# Fitting a helical minibinder to clostridial HPr

A methionine on one helix of the phosphocarrier protein HPr from Clostridia reaches into a cluster of nonpolar side chains on a 91-residue minibinder. HPr is the target here, and each variant of the binder is built from the current lead and compared with it. Every structure and every effect on binding described below is predicted by computation rather than measured.

Target sequence: MVSKVVKVVNAEGLHMRPAGIVAKAAKDHPECEIMMKANGKDIKAKAVMQIMAAGIKKDTEVEIIVTGENEQAVLDEFVKMFEDGFGE

Starting binder sequence: NNNSPPERELQRLYREMMRVFGRAIRLIRMIEEKVKRKPQLGARLEELKNELFSIAMRLDAIIEAKDSEAMKREIENLKALVKKLEALLGR

Folding the sequences together gives this model.
């Protein structure tokens, strides 16, 4: 299990488009459990509806938690996506 | 295959669910702006946001199981939540 806290840089937060990018990326790693903690909620990164319902806005701190095969490399991928703002 | 009657109904329900879910999200954003002027609305808004999150958690399993009857029930829960949000926005 590895984790890191990132801050959301997207002006509109994790709306439909970045939420979909997170969910797709999580589904591309079936060897890992990928959870997010934000706003006092535990969110499955594979579940776009949970991401959108969590109210994740710009500057929200999100703890990304990865458990599984190659967990550090997977965590690094997600951290980079958040830091890059999902191409926004 | 993707046009079989059960799959067409499930796709219709998914679109309806997303429409009502999106409306709830937009109403929440509008009320968040109002809370800046009327902070007394904040506690109620947080309760309704938690209700939306609980619906989202149940929807994860319902969508995976392709359970159209459970999805219909959650769509009704979403519609009821939208009415609560509309009432809060009007206060």
């Amino acid at each position: 299990m590895v984790s890191k806290v990132v801050k959301v840089v997207n002006a509109e937060g994790l709306h439909m488009r970045p939420a979909g990018i997170v969910a797709k990326a999580a589904k591309d790693h079936p060897e890992c459990e990928i959870m997010m903690k934000a706003n006092g909620k535990d969110i499955k990164a594979k579940a776009v509806m949970q991401i959108m319902a969590a109210g994740i806005k710009k500057d929200t701190e999100v703890e990304i938690i990865v458990t599984g095969e190659n967990e550090q490399a997977v965590l690094d991928e997600f951290v980079k996506m958040f830091e890059d703002g999902f191409g926004e | 295959n993707n046009n079989s009657p059960p799959e067409r109904e499930l796709q219709r329900l998914y679109r309806e669910m997303m429409r009502v879910f999106g409306r709830a999200i937009r109403l929440i954003r509008m009320i968040e702006e109002k809370v800046k002027r009327k902070p007394q609305l904040g506690a109620r808004l947080e309760e309704l946001k938690n209700e939306l999150f609980s619906i989202a958690m149940r929807l994860d399993a319902i969508i995976e199981a392709k359970d159209s009857e459970a999805m219909k029930r959650e769509i009704e829960n979403l519609k009821a939540l939208v009415k609560k949000l509309e009432a809060l926005l009007g206060r």

That methionine is target M49, and it meets binder M17, M18 and F21 from helix 1 and A56 from helix 2. Nearby, binder F53 lies across target K41, I43, Q50, A53 and A54. Salt bridges border this patch, joining binder R29 to target E12, binder E32 to target K57, and binder D60 to target K44.

## Helix 2 and the surface around target Q50

With M57Q/A65E, predicted affinity increases, and this variant becomes the current lead. Both edits are on helix 2. Binder Q57 rests against target Q50 as the methionine does, while position 65 makes no lasting contact with the target in either form. An amide may suit the polar neighbor better, and glutamate changes the binder's surface charge, but the gain cannot be assigned to either edit alone.

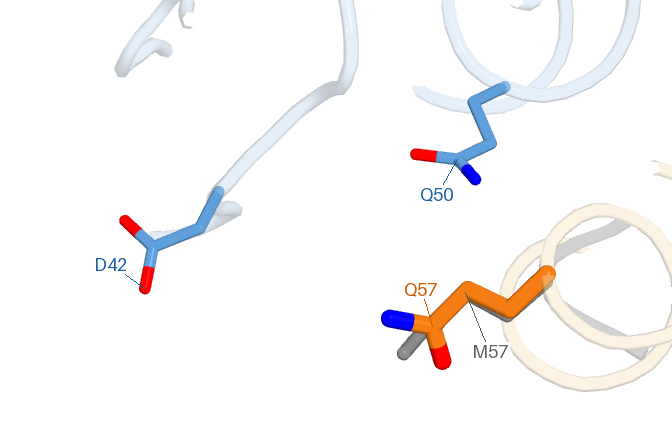
M57Q beside target D42 and Q50, with the old side chain in gray, the new one in orange and target residues in blue. The close-ups each come from a single predicted structure, whose polar contacts are dashed; the description keeps to bonds found in a majority of the models.

I25A/F53V is predicted to weaken binding sharply, and neither edit is kept. On helix 1, alanine gives up the contact that binder I25 makes with target M52. On helix 2, valine still reaches target K41 and A53 but loses I43, Q50 and A54. The hydrogen bond from binder N50 to target K41 also disappears. Both edits remove nonpolar surface, so either could contribute.

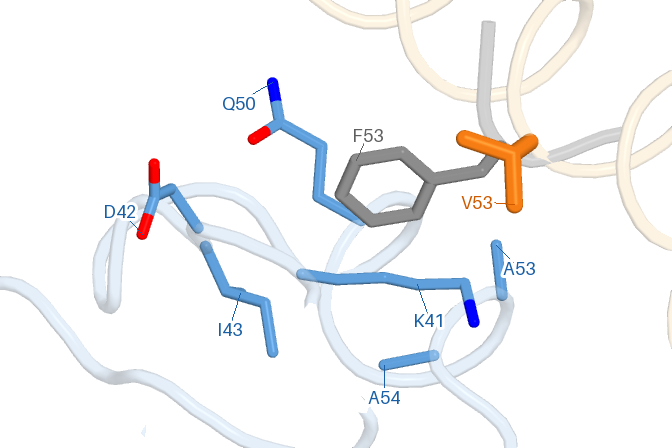
F53V with target K41, D42, I43, Q50, A53 and A54.

The helix 2 pair A56L/D60Q is computed to be strongly unfavorable, leaving the current lead in place. Leucine touches target M49 and Q50, as alanine does. Binder D60, however, has a salt bridge to target K44 and a contact with A47, and neutral glutamine only brushes that area. Lost charge and added bulk are both plausible costs.

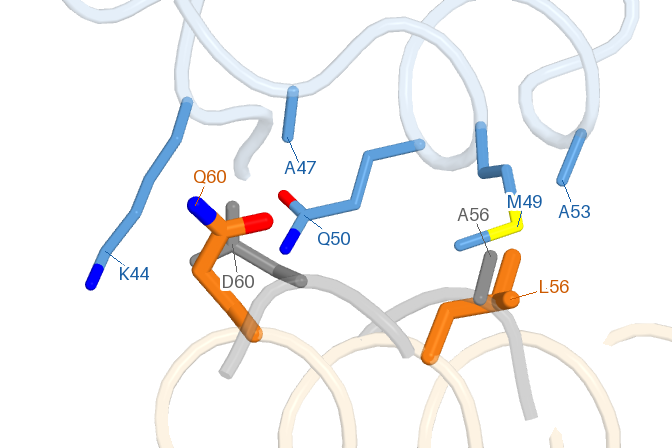
A56L and D60Q among target K44, A47, M49, Q50 and A53.

## Both helices along target M49 to A53

Predicted affinity decreases steeply with F21W/E32D, and these helix 1 edits are dropped. Tryptophan retains the contacts of binder F21 with target M49, M52 and A53, and aspartate retains the salt bridge to target K57. The contacts therefore do not explain the loss. A larger ring or a shorter acid might reach the same partners with poorer geometry.

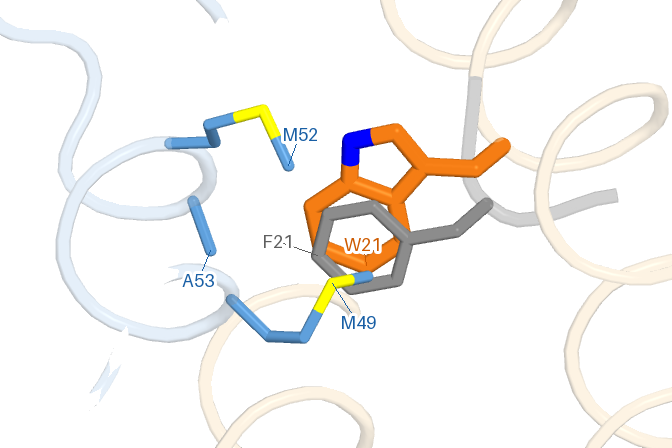
F21W next to target M49, M52 and A53.

Q57L is predicted to weaken binding, so glutamine stays. Leucine still lies against target Q50, although binder L59 loses its contact with target M49. Since this edit is made alone, it shows a computed preference for glutamine over leucine at position 57. A flexible polar side chain may be the better companion for the target's amide.

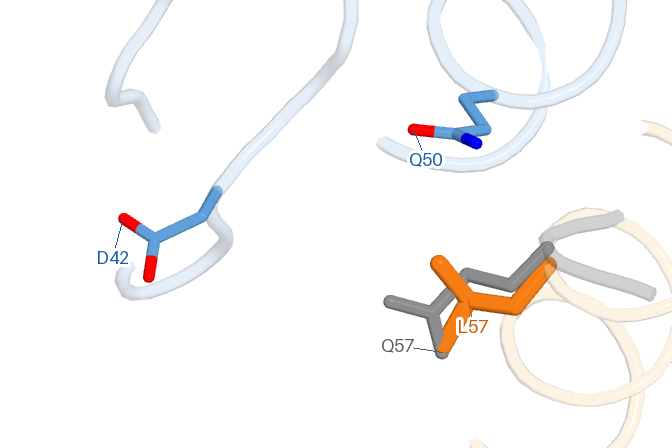
Q57L near target D42 and Q50.

For M17Y/F53V, the computed effect is highly unfavorable, and the variant is set aside. Tyrosine on helix 1 preserves the contact with target M49. Valine again reaches only target K41 and A53, and a new hydrogen bond from binder Q57 to the backbone of target D42 does not compensate. Suspicion falls on F53V, shared by two large losses, though it has a companion edit each time.

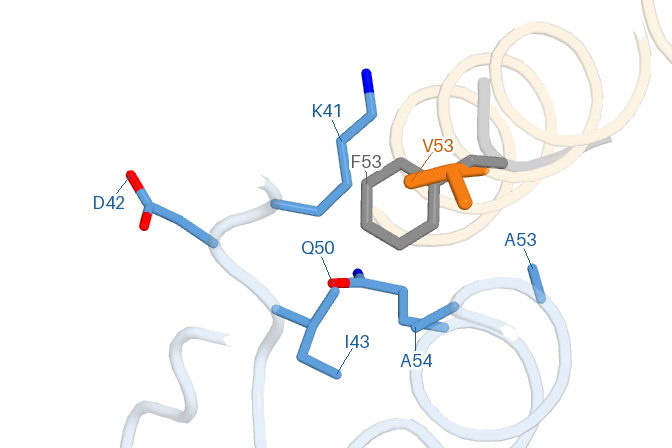
F53V shown against target K41, D42, I43, Q50, A53 and A54.

M17R/I63R leaves predicted affinity essentially unchanged and is not adopted. Arginine at binder position 17 only grazes target M49, and arginine at 63, on helix 2, loses the faint contact that isoleucine has with the same residue. Meanwhile, binder D60 gains a hydrogen bond to target Q50. These shifts may offset each other, or the lost contacts may matter little in this design.

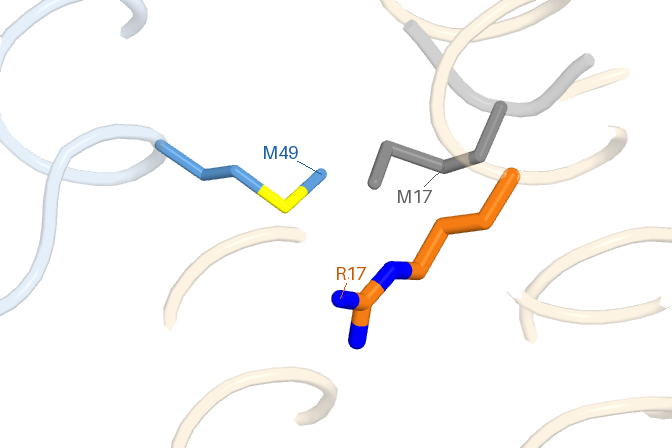
M17R alongside target M49.

## The helix 2 face at positions 53, 56 and 60

D60V is predicted to weaken binding greatly, and aspartate is retained. In the current lead, binder D60 pairs with target K44 and sits against A47. The valine variant cannot be placed reliably on the target, so its contacts are unknown. Valine has neither a charge nor a side-chain hydrogen bond acceptor, and together with the D60Q pair this suggests a need for the carboxylate.

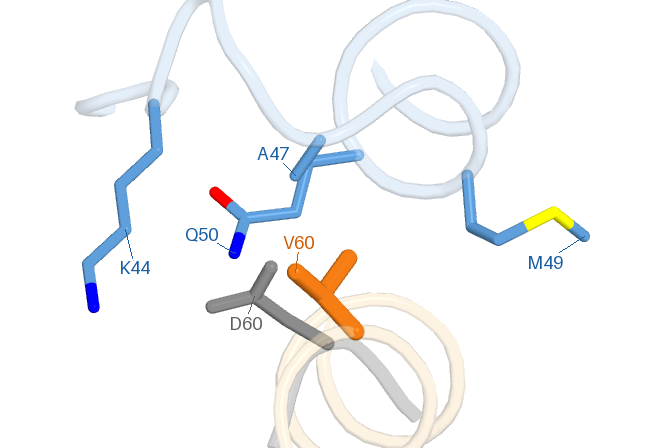
D60V laid onto the earlier design's pose, with target K44, A47, M49 and Q50.

F53Y is computed to be about neutral, so phenylalanine stays. Tyrosine keeps target K41, Q50, A53 and A54, loses I43, and adds a hydrogen bond to the D42 backbone. Elsewhere, binder D60 trades its salt bridge with target K44 for hydrogen bonds to the backbone of V48 and M49, and binder M18 reaches target M52. Binder N50 and A56 lose their links to target K41 and Q50, respectively. The aromatic ring appears to preserve most of the fit, with no net benefit from the hydroxyl.

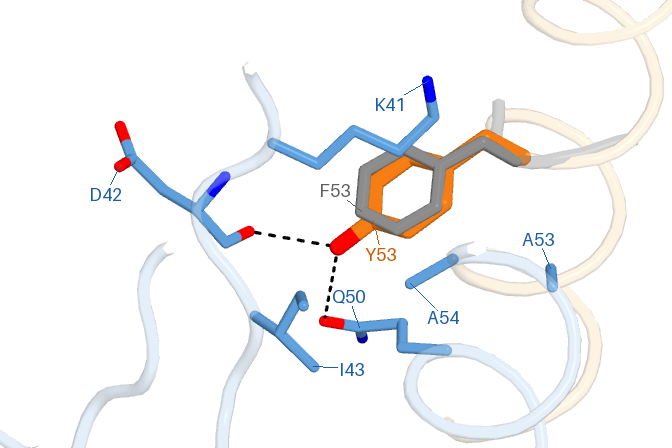
F53Y with target K41, D42, I43, Q50, A53 and A54 around it.

Predicted affinity decreases greatly with A56K, which is discarded. Binder A56 tucks its methyl group against target M49 and Q50, whereas the lysine variant yields no trustworthy arrangement of the complex. A long, charged side chain is probably hard to accommodate where the two helices approach so closely.

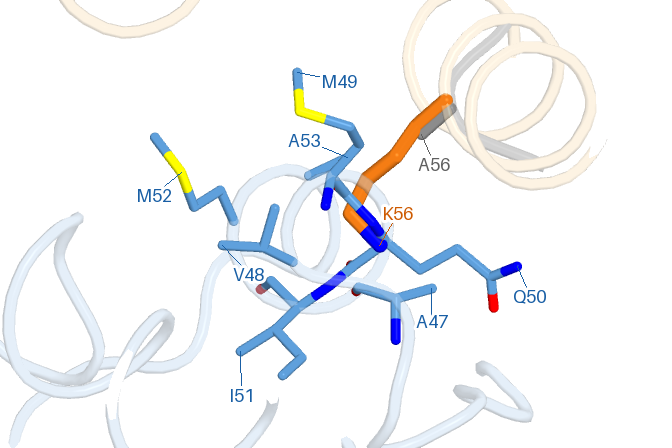
A56K superimposed on the earlier design's pose, with target residues A47 through A53.

## Helix 1 and the target loops

R29N makes no appreciable difference to predicted binding, and the current lead keeps arginine. In this lead, binder R29 only skims target E12 and H15, without the salt bridge seen in the starting design. Asparagine forms a hydrogen bond to target K57 instead. This edge of the interface seems able to accept different polar arrangements.

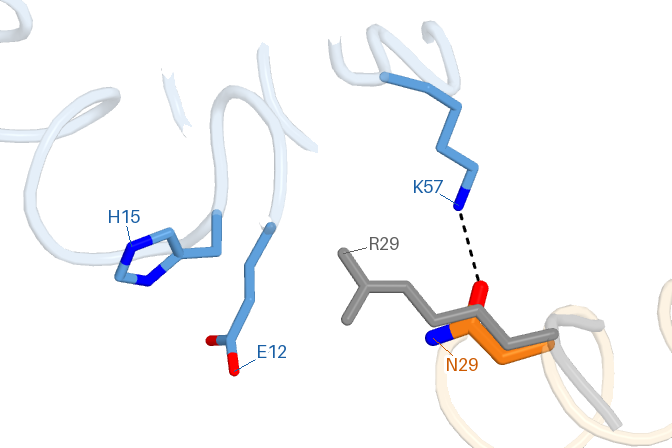
R29N among target E12, H15 and K57.

## Side chains around target M49, M52 and A53

On its own, A56L is computed to be unfavorable and is not kept. Leucine maintains the contacts with target M49 and Q50. New ones appear between binder I25 and target A53, binder F53 and target D42, and binder D60 and target K44, while binder L59 loses target M49. Extra bulk may shift the fit, which would agree with the lysine result. The loss is smaller than with A56L/D60Q, suggesting that D60Q adds its own cost in that pair.

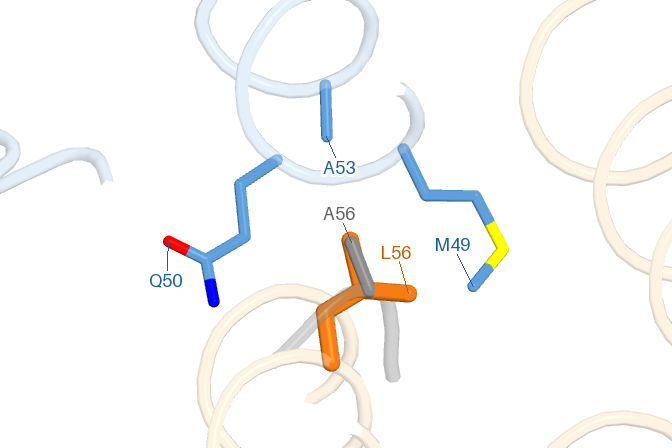
A56L beside target M49, Q50 and A53.

L52F is predicted to strengthen binding and joins M57Q/A65E in the current lead. This helix 2 position touches target A53 with either side chain, so the contact changes lie elsewhere. Binder D60 gives up its salt bridge to target K44, settles against M49, and gains hydrogen bonds to the backbone of V48 and M49. Binder A56 loses target Q50. The ring may seat the helix more favorably over the target's small alanine. A similar D60 switch accompanies the neutral F53Y edit, so that switch alone is unlikely to explain the gain.

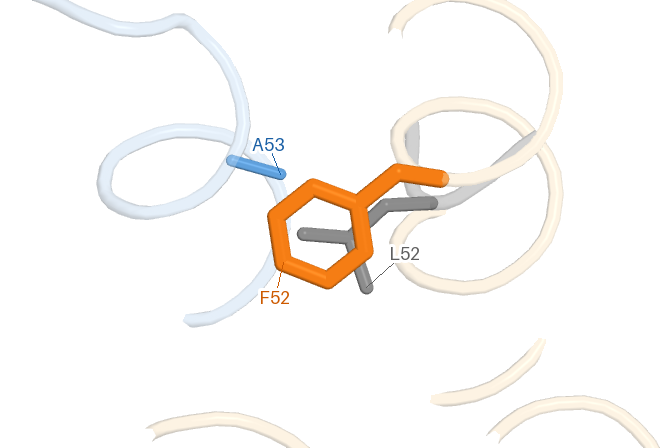
L52F next to target A53.

With I25Y, predicted affinity holds about level, and isoleucine remains. Tyrosine on helix 1 turns a glancing contact with target M52 into a fuller one, and binder E32 gains packing against target K57. In exchange, binder F21 loses target A53, binder L59 loses target M49, and binder D60 loses its hydrogen bond to target V48. The local gain may be canceled by these losses.

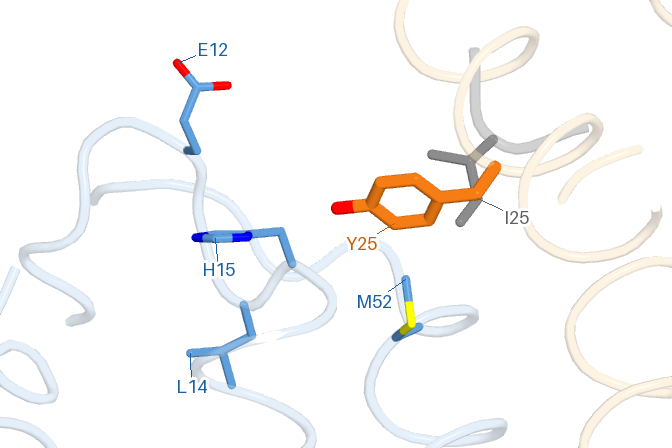
I25Y with target E12, L14, H15 and M52.

M17W decreases predicted affinity and is not carried forward. Methionine lies against target M49, but the larger tryptophan hardly reaches it. Binder L59 also loses that target residue, and binder R29 and D60 lose hydrogen bonds to the backbone of target E12 and V48, respectively. Since flexible arginine is tolerated here in an earlier pair, the cost may come from the rigid, bulky ring more than from the reduced contact.

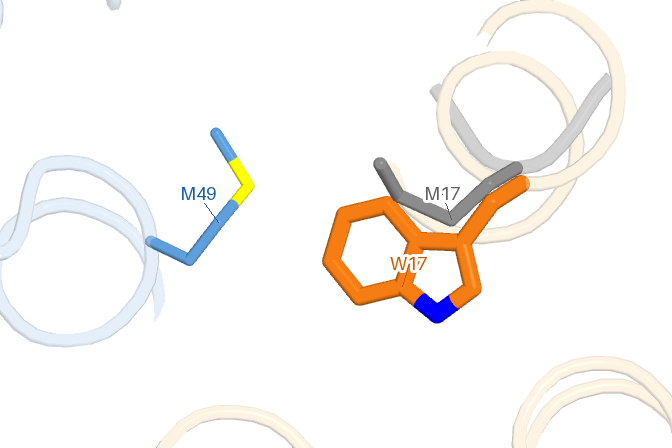
M17W near target M49.

## The rim at target K57 and the later turns of helix 2

E32D/I63Y is computed to be unfavorable, so the current lead stands. Aspartate preserves the salt bridge to target K57, while tyrosine loses the contact that binder I63 now makes with target M49. Binder D60 also loses its hydrogen bonds to the backbone of target V48 and M49, although binder I25 gains target M52. The disruption clusters near position 63, but E32D appears only in unfavorable pairs and cannot be cleared.

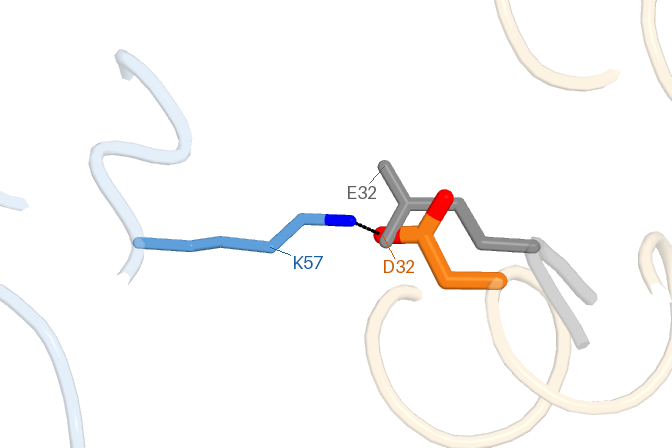
E32D beside target K57.

L59W/I63M is predicted to weaken binding, and both edits are left behind. Tryptophan stays in touch with target M49, while methionine at 63 does not. Across the interface, binder M18 loses target M16, binder F21 loses target M52, and binder R29 loses its hydrogen bond to target E12. New contacts from binder I25 to target M52 and from binder A56 to target Q50 do not make up the difference. The pair may alter how helix 1 sits on the target.

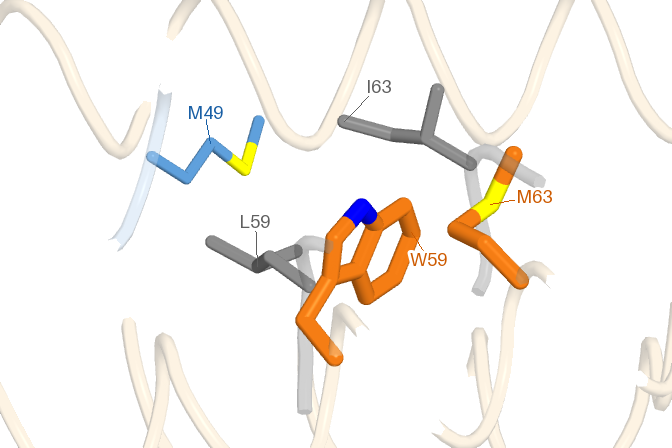
L59W and I63M with target M49.

## Binder position 53 between the target's strand and helix

Predicted affinity decreases with F53I, and the edit is rejected. Phenylalanine spans target K41 and I43 on the strand and Q50, A53 and A54 on the helix, whereas isoleucine reaches only K41. Binder E46 gains a salt bridge to that lysine, but binder N50 loses its hydrogen bond to it, and binder R29 loses its hydrogen bond to target E12. A branched aliphatic group seems unable to cover the same surface as a flat ring.

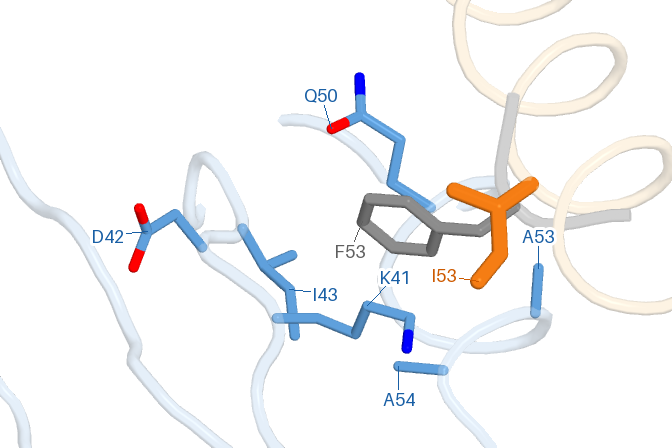
F53I among target K41, D42, I43, Q50, A53 and A54.

F53L is computed to be strongly unfavorable, and phenylalanine is kept. Leucine likewise touches only target K41, giving up I43, Q50, A53 and A54. The contacts do not explain why it fares worse than isoleucine. Taken with the tolerated tyrosine and the valine pairs, the result suggests that this position needs the breadth of an aromatic ring.

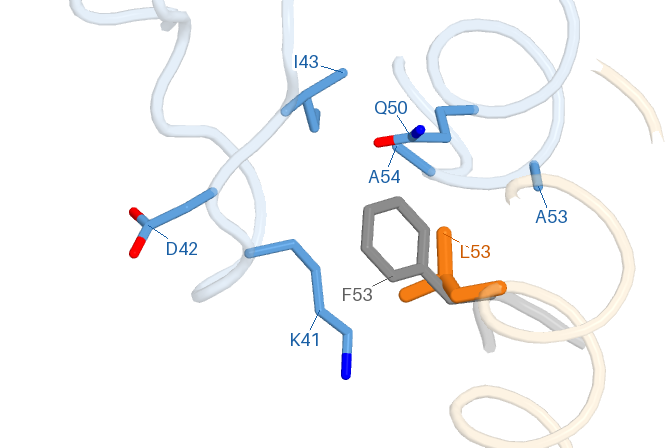
F53L against target K41, D42, I43, Q50, A53 and A54.

## The whole interface

The best design overall carries L52F/M57Q/A65E, and its predicted affinity is much higher than that of the starting binder. Its interface is modelled with confidence.

Final binder sequence: NNNSPPERELQRLYREMMRVFGRAIRLIRMIEEKVKRKPQLGARLEELKNEFFSIAQRLDAIIEEKDSEAMKREIENLKALVKKLEALLGR

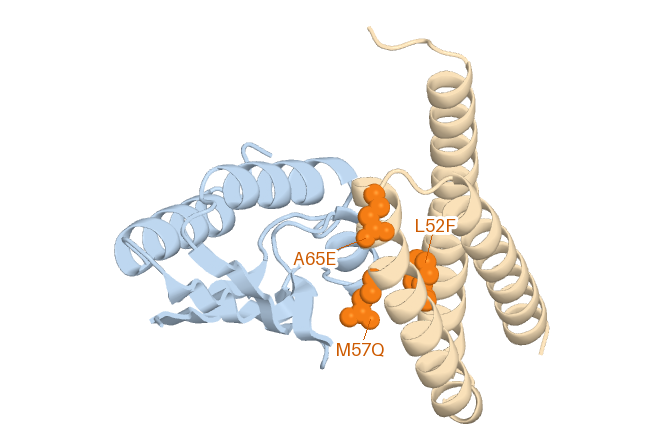
The final complex, with the target in pale blue, the binder in pale orange and the side chains that differ from the start as orange spheres.

The predictions favor a binder that surrounds target M49 with nonpolar side chains, here M17, M18, F21, A56, L59 and I63, and covers target A53 with the rings of binder F21, F52 and F53. The clearest preferences lie on helix 2. Position 53 favors phenylalanine or tyrosine to span the target's strand and helix, position 52 favors phenylalanine over leucine, and position 56 favors a small alanine. Position 60 favors aspartate, which in the final model forms hydrogen bonds to the backbone of target V48, M49 and Q50. At binder position 57, glutamine is preferred to leucine.

Around this core, binder R29, E32 and N50 supply polar partners for target E12, K57 and K41, respectively. There is some freedom on helix 1, where tyrosine at 25 or asparagine at 29 leaves predicted binding about the same. The predictions argue against aliphatic replacements at binder position 53, bulk or charge at 56, and removal of the carboxylate at 60. They also discourage larger aromatic groups around target M49: tryptophan at binder position 17 is computed to be unfavorable alone, as are the pairs that place tryptophan at 21 or 59, or tyrosine at 63.